# Designing a nanobody against an Actinomyces large secreted protein

The target is a large secreted protein from Actinomyces, or possibly one domain of it: MSGKQAAVLGIVALLLTGCAPARDPAAQTGNETYGPQVMVPRDDLVSPMVPVRWKSWRAVDDTTIEITYFAGPASCQGVHALVEQTPQAVTITLSTGALPGSGDCMAVALSTITTITLNEPLAGRQVIQGL

The starting nanobody, numbered sequentially rather than by an antibody scheme, is: QVQLVESGGGLVQAGGSLRLSCAASGSLSEVIMMGWYRQAPGKERELVAAIFEEGETYYADSVKGRFTISRDNAKNTVYLQMNSLKPEDTAVYYCNFMDYIDDGGNEYALLYWGKGTPVTVSS

Backbone model:
């Protein structure tokens, strides 16, 4: 099983609301188990929403697409996904926003994975960056 | 250490123009996004414009057609040309750089922020 991977364009979601102006980069790099964080798309994020240019995708199975991107820590930020389909393509637009009631986010963007489930098989259609 | 310094803010009449600049000093790895945020009194900080490593740009709806983001990668400098300014554009403007790090396969980005430059648009 392998999905088509788009070239990594280095797109990183911008951190939103509640950001503290200063961060200690050493604390982020020195204290965490490395590996991507996971976000489940949701519709209740706090404005403003910030577009994300995702890095890559792969098919997990016939109806499931995994998207890799940068986003702020999942403890304070979440993702919204808009999925638009035609017979030729699936366009995926990601946006990030603050979780309801969240406090400050650290000024770091982490490797993040989101899974998109389609109502019908991808079936060779293109997966397109919605930015 | 990396420091971002904004310049070009100030007081301007409605309909006027300003050009903001933000230059980075220090060692950067690979800057993948440069952006401008603003924060008006009593409001949350919002993204105004961004330019990505491949040159693609983003603009908030409130500034499309009036603001233009550009960069000079050789100088690690980002610019915001602000035309047809409105009183609603009054805010402190902050630049932001996103510096990509690949540390032994561990990928992340560090976000650097400027101290902000005030912009006041009078009617």
């Amino acid at each position: 099983m392998s999905g088509k991977q788009a070239a990594v364009l280095g797109i990183v979601a911008l951190l939103l609301t509640g950001c503290a102006p200063a961060r200690d980069p050493a604390a982020q790099t020195g204290n965490e188990t490395y590996g991507p964080q996971v976000m489940v798309p949701r519709d209740d994020l706090v404005s403003p929403m910030v577009p994300v240019r995702w890095k890559s995708w792969r098919a997990v199975d016939d109806t499931t697409i995994e998207i890799t991107y940068f986003a702020g820590p999942a403890s304070c930020q979440g993702v919204h996904a808009l999925v638009e389909q035609t017979p030729q393509a699936v366009t995926i637009t990601l946006s990030t926003g603050a979780l309801p009631g969240s406090g400050d986010c650290m000024a770091v963007a982490l490797s993040t994975i989101t899974t998109i489930t389609l109502n019908e098989p991808l079936a060779g259609r293109q997966v397109i960056q919605g930015l | 250490q990396v420091q971002l310094v904004e310049s070009g803010g100030g007081l301007v009449q409605a309909g006027g123009s300003l050009r903001l600049s933000c230059a980075a000093s220090g060692s950067l790895s690979e800057v993948i996004m440069m952006g401008w945020y603003r924060q008006a009194p009593g409001k949350e900080r919002e993204l105004v414009a961004a330019i990505f490593e491949e040159g693609e740009t983003y603009y908030a709806d409130s500034v499309k057609g009036r603001f233009t983001i550009s960069r000079d990668n050789a100088k690690n400098t980002v610019y915001l040309q602000m035309n047809s300014l409105k009183p609603e554009d009054t805010a402190v403007y902050y630049c932001n750089f996103m510096d990509y790090i690949d540390d032994g396969g561990n990928e992340y980005a560090l976000l650097y922020w400027g101290k902000g430059t005030p912009v006041t648009v009078s009617s």

Every structure and binding effect described here is predicted, not measured.

## CDR3 and its surroundings

What happens when the binder's CDR3 loop takes Tyr100Arg and Asn106Tyr? The design is far superior by the score and becomes the incumbent. Position 100 still rests against target Phe70, and 106 against target Tyr34, where a second aromatic ring may fit better than a small amide. The binder also shifts, and its Glu107 gains a backbone hydrogen bond to target Ser111. Neither change can be credited alone.

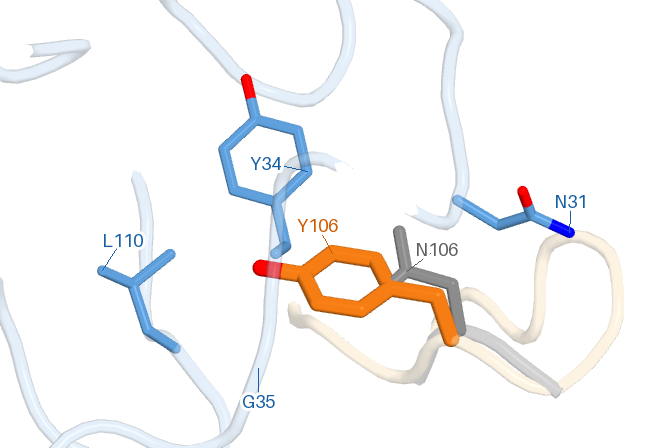
Asn106Tyr, with the old side chain gray, the new one orange, and target Asn31, Tyr34, Gly35 and Leu110 blue. These views use one predicted model apiece and draw its polar contacts as dashes; the description keeps to bonds found in a majority of the models.

How do Arg100Asp and Tyr106Phe compare at those same positions? They are far inferior by the score, with no reliable placement on the target. Aspartate may suit target Phe70 less than tyrosine or arginine, which both offer broad, flat surfaces, but the lost hydroxyl at 106 could also matter.

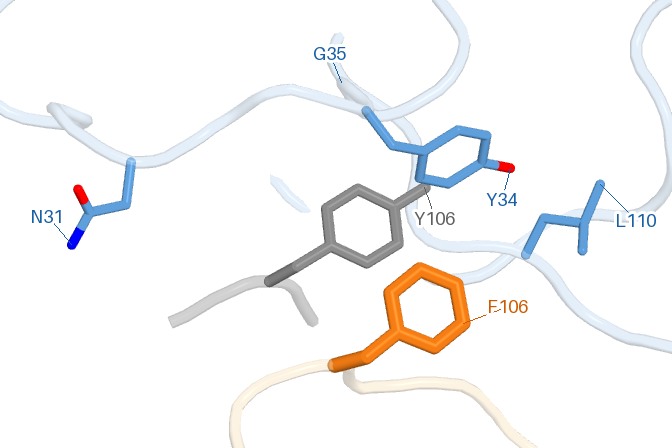
Tyr106Phe beside target Asn31, Tyr34, Gly35 and Leu110.

What about Glu30Asp in CDR1, with Met98Leu and Leu111Trp in CDR3? This design is superior by the score, and all three changes carry forward. Position 30 makes no lasting contact, and 98 still grazes target Ala109. Trp111 keeps the backbone hydrogen bond to target Ala107 but touches less of the neighboring stretch than leucine does. Binder Leu110 gains contact with target Val108, while the hydrogen bonds to target Ser111 and Met106 disappear. These contacts do not explain the gain.

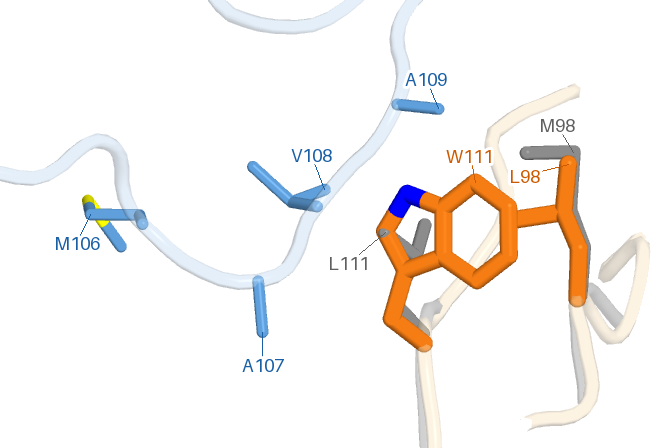
Leu111Trp and Met98Leu near target Met106, Ala107, Val108 and Ala109.

What does Leu98Val do on its own? By the score it is far inferior, and the binding mode becomes uncertain. Leu98 only brushes target Ala109, so the shorter, beta-branched valine may instead disturb the base of CDR3, which accepts both methionine and leucine.

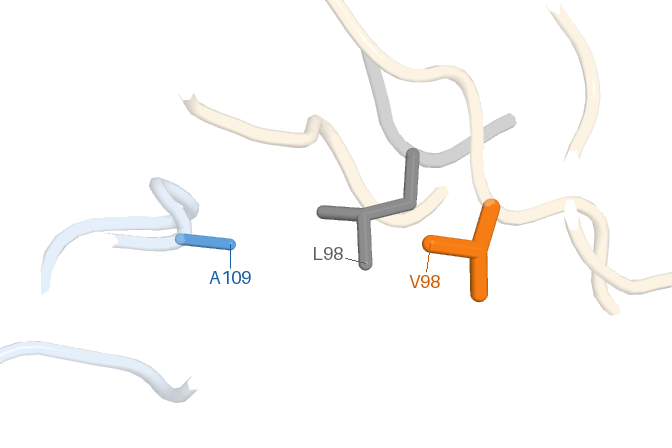
Leu98Val near target Ala109.

Further along the loop, how does Asp102Asn fare? It is about level by the score, so the incumbent stays. The binder shifts, but neither the acid nor the amide steadily touches the target, suggesting this charge matters little.

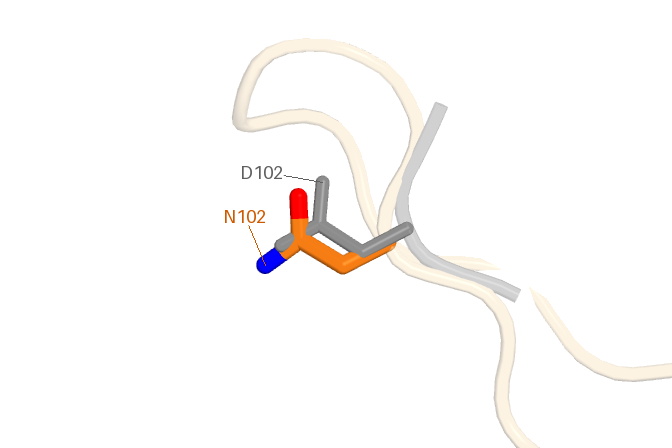
Asp102Asn, with no target residue close enough to draw.

And Glu107Arg together with Tyr108Phe? The pair is far inferior by the score and yields no dependable complex. In the incumbent, Glu107 forms a salt bridge with target Lys55 and leans on target Phe70, while Tyr108 only skims the surface. Facing lysine with another positive charge is the likelier problem, though the changes are not separated.

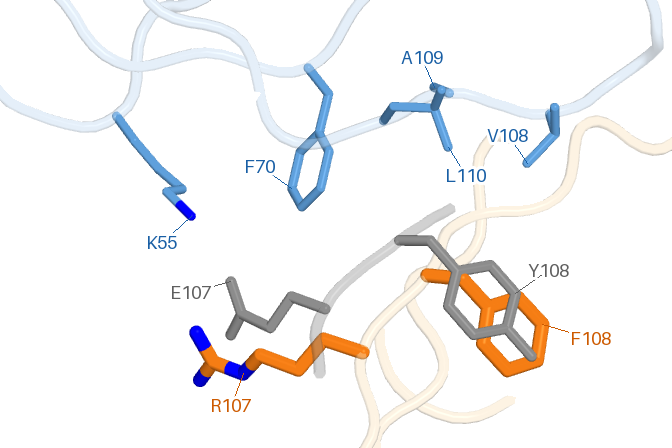
Glu107Arg and Tyr108Phe overlaid on the earlier pose, near target Lys55, Phe70 and Val108 through Leu110.

## CDR2, CDR1 and the neighboring CDR3

In CDR2, what follows from Phe52Leu? The result is far inferior by the score, with no trustworthy docking. The incumbent's Phe52 lies against target Pro51, Arg53 and Leu131. Leucine is hydrophobic too, so the loss probably reflects shape: a flat ring can lie against proline and arginine in a way a branched chain cannot.

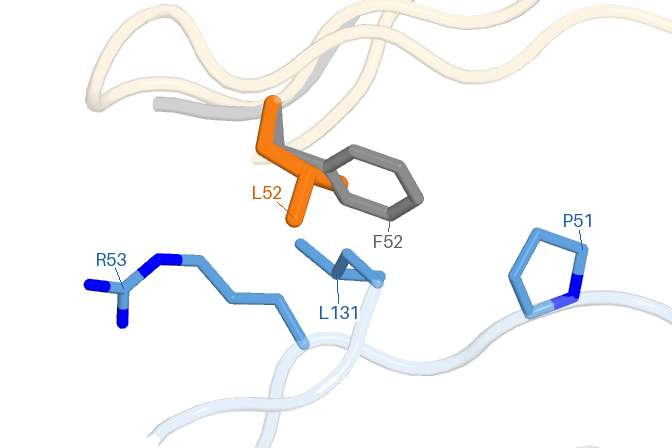
Phe52Leu overlaid on the earlier pose, with target Pro51, Arg53 and Leu131.

What is the effect of Met33Gln in CDR1? It proves superior by the score and joins the incumbent. Methionine lightly touches target Val50 and Pro51, whereas glutamine has no steady partner in the shifted complex. A polar side chain may suit this loosely engaged position, but no new contact accounts for the gain.

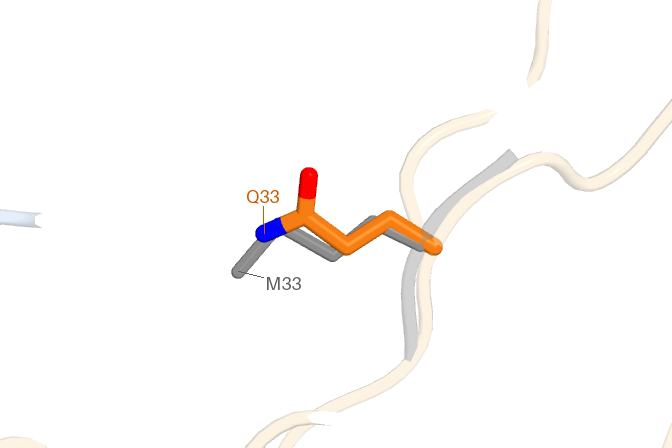
Met33Gln, with the old binder overlaid on the new pose and no target residue in range.

Back in CDR3, how do Tyr108Phe and Trp111Asp perform? They are far inferior by the score. Position 108 stays in glancing contact, while Asp111 still touches target Ala107 but loses the backbone hydrogen bond. As the binder moves, its Glu44 reaches target Pro48, but its Phe52, Glu54 and Leu110 let go of target Pro51, Arg53 and Val108, respectively. A charge beside this nonpolar target stretch plausibly unsettles the pairing.

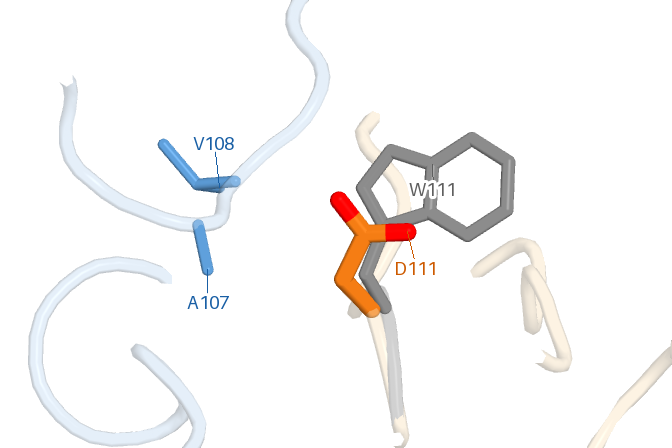
Trp111Asp near target Ala107 and Val108, with the old binder overlaid on the new pose.

Where does Asp103Ile leave the design? The score is essentially unchanged, and the change is not kept. Neither side chain holds a contact with the target, which may be why such different chemistries are tolerated.

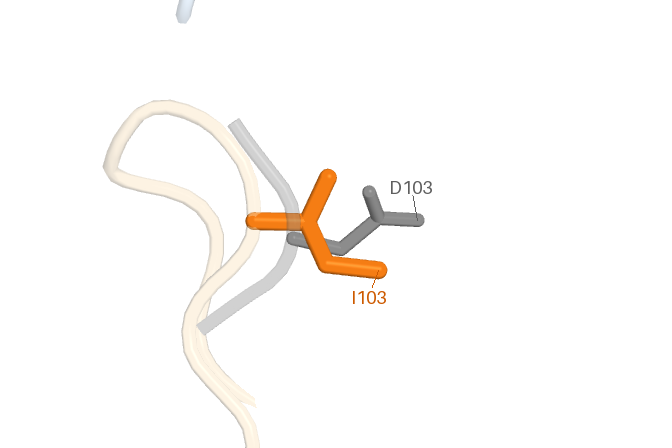
Asp103Ile, with the old binder overlaid on the new pose and no target residue nearby.

## Aromatic positions in CDR2 and CDR3

What comes of enlarging two rings through Phe52Trp and Tyr112Trp? The design is inferior by the score. Trp52 retains target Arg53 and Leu131 but loses Pro51, and position 112 has no steady contact either way. Binder Glu107 regains its bond to target Ser111, without making up the difference. The larger ring may fit poorly at 52, although an effect from 112 remains possible.

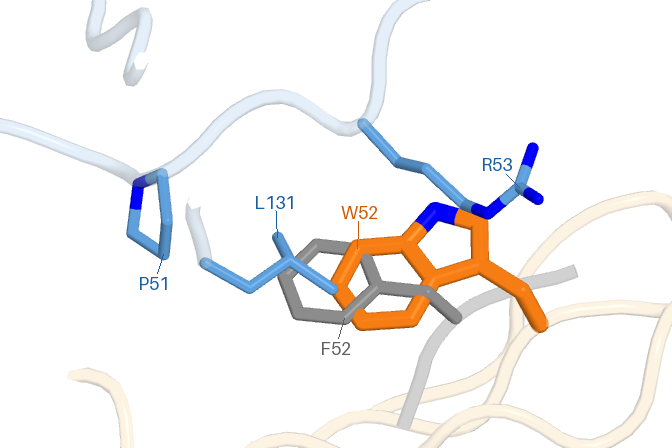
Phe52Trp beside target Pro51, Arg53 and Leu131.

How about Tyr58Phe, Arg100Tyr and Trp111Phe at once? This combination is far inferior by the score and cannot be placed reliably. In the incumbent, these positions meet target Pro51, Phe70 and Ala107, respectively. Undoing the earlier change at 100 may contribute, but the starting design docks with tyrosine there, so the cause is unresolved.

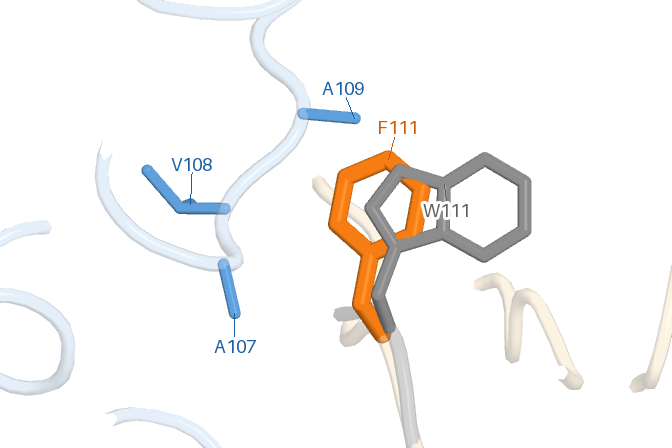
Trp111Phe overlaid on the earlier pose, near target Ala107, Val108 and Ala109.

What does Tyr108Arg bring by itself? By the score, it is inferior. Both side chains graze target Phe70 and Ala109, and a light contact moves from target Val108 to Leu110. Such small differences explain little, though the added positive charge may be unwelcome here.

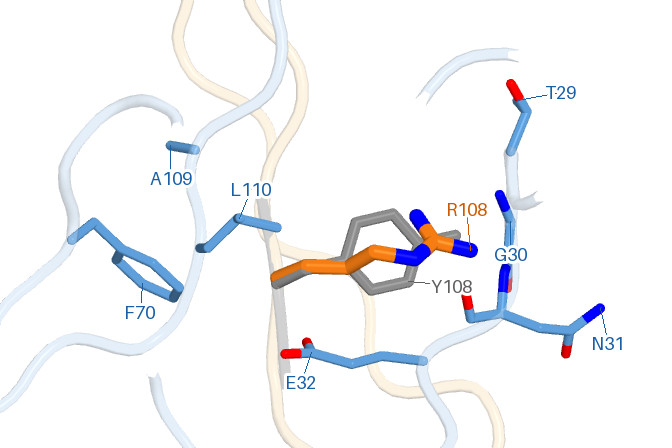
Tyr108Arg near target Thr29 through Glu32, Phe70, Ala109 and Leu110.

## Acidic positions and their neighbors

How does CDR2 respond to Glu54Tyr? The design roughly ties by the score, and Glu54 stays. Either residue lies against target Arg53, consistent with arginine's ability to partner both acids and aromatic rings.

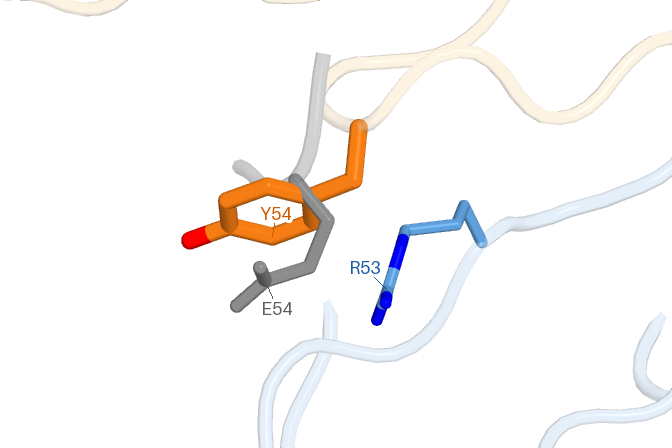
Glu54Tyr beside target Arg53.

What if CDR3 takes Glu107Asp and Leu110Pro? The outcome is inferior by the score. Asp107 still meets target Phe70 but loses the salt bridge to Lys55, probably because it is shorter. Pro110 only brushes target Val108, where leucine sits snugly, and may also constrain the backbone. New contacts from binder Tyr106 and Trp111 do not compensate.

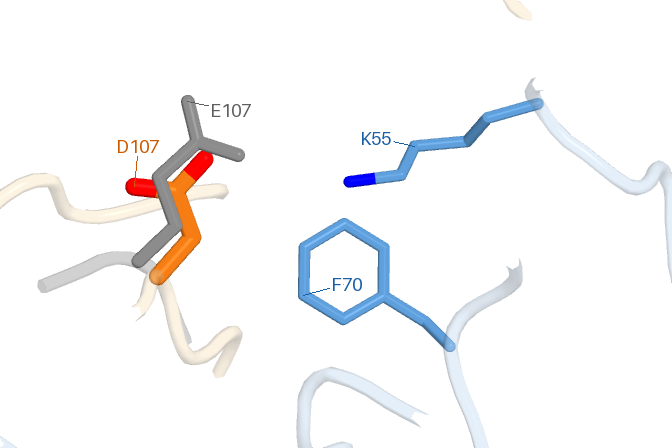
Glu107Asp near target Lys55 and Phe70, with the old binder overlaid on the new pose.

What results from replacing three tyrosines through Tyr58Met, Tyr106His and Tyr108Asn? The design is comparable by the score, and the incumbent stands. Met58 keeps target Pro51 and adds Leu131, His106 gives up faint contacts, and Asn108 remains peripheral. Binder Gln33 gains a hydrogen bond to the backbone of target Pro51, and binder Tyr37 reaches target Pro48 and Val50. Lost packing by binder Glu54 and Trp111 may offset those gains.

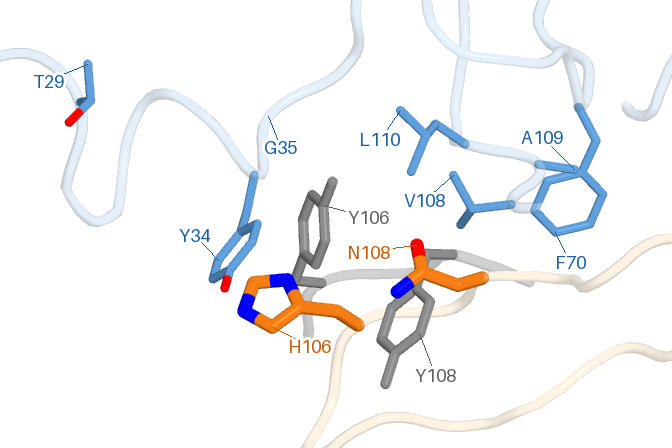
Tyr108Asn and Tyr106His near target residues including Tyr34, Phe70, Ala109 and Leu110.

## What the target wants

The best design carries Glu30Asp, Met33Gln, Met98Leu, Tyr100Arg, Asn106Tyr and Leu111Trp. It is far superior to the start by the score, and its interface is predicted with confidence.

Its sequence is: QVQLVESGGGLVQAGGSLRLSCAASGSLSDVIQMGWYRQAPGKERELVAAIFEEGETYYADSVKGRFTISRDNAKNTVYLQMNSLKPEDTAVYYCNFLDRIDDGGYEYALWYWGKGTPVTVSS

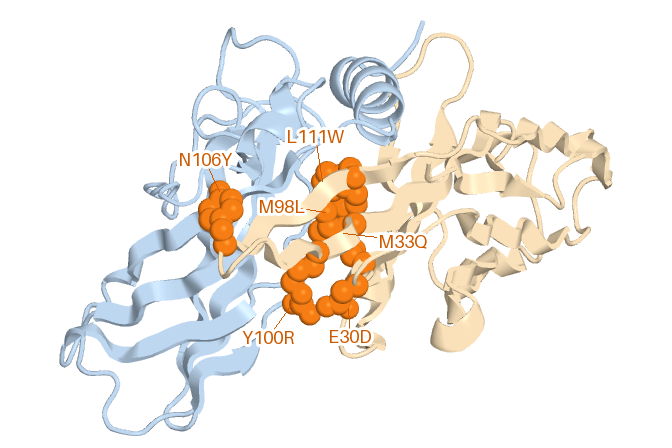
The final complex, with the target pale blue, the binder pale orange and side chains that differ from the start as orange spheres.

In CDR2, the predictions favor phenylalanine at 52 against target Pro51, Arg53 and Leu131. Binder Glu56 supports it through a salt bridge to target Arg53, and tyrosine, or perhaps methionine, at 58 covers target Pro51.

In CDR3, they favor glutamate at 107 to reach target Lys55, leucine at 110 against target Val108, and backbone hydrogen bonds from binder Ala109 and Trp111 to target Ala109 and Ala107. Binder Arg100, against target Phe70, belongs to a favored combination, as does Trp111, though neither is tested alone. Outside the main contacts, glutamine is preferred to methionine at binder position 33, while 102 and 103 appear tolerant.

The predictions disfavor leucine at binder position 52, valine at 98 and arginine at 108. Combined changes also argue, less firmly, against tryptophan at 52, aspartate at 100 or 111, proline at 110, and shortening or reversing the charged side chain at 107.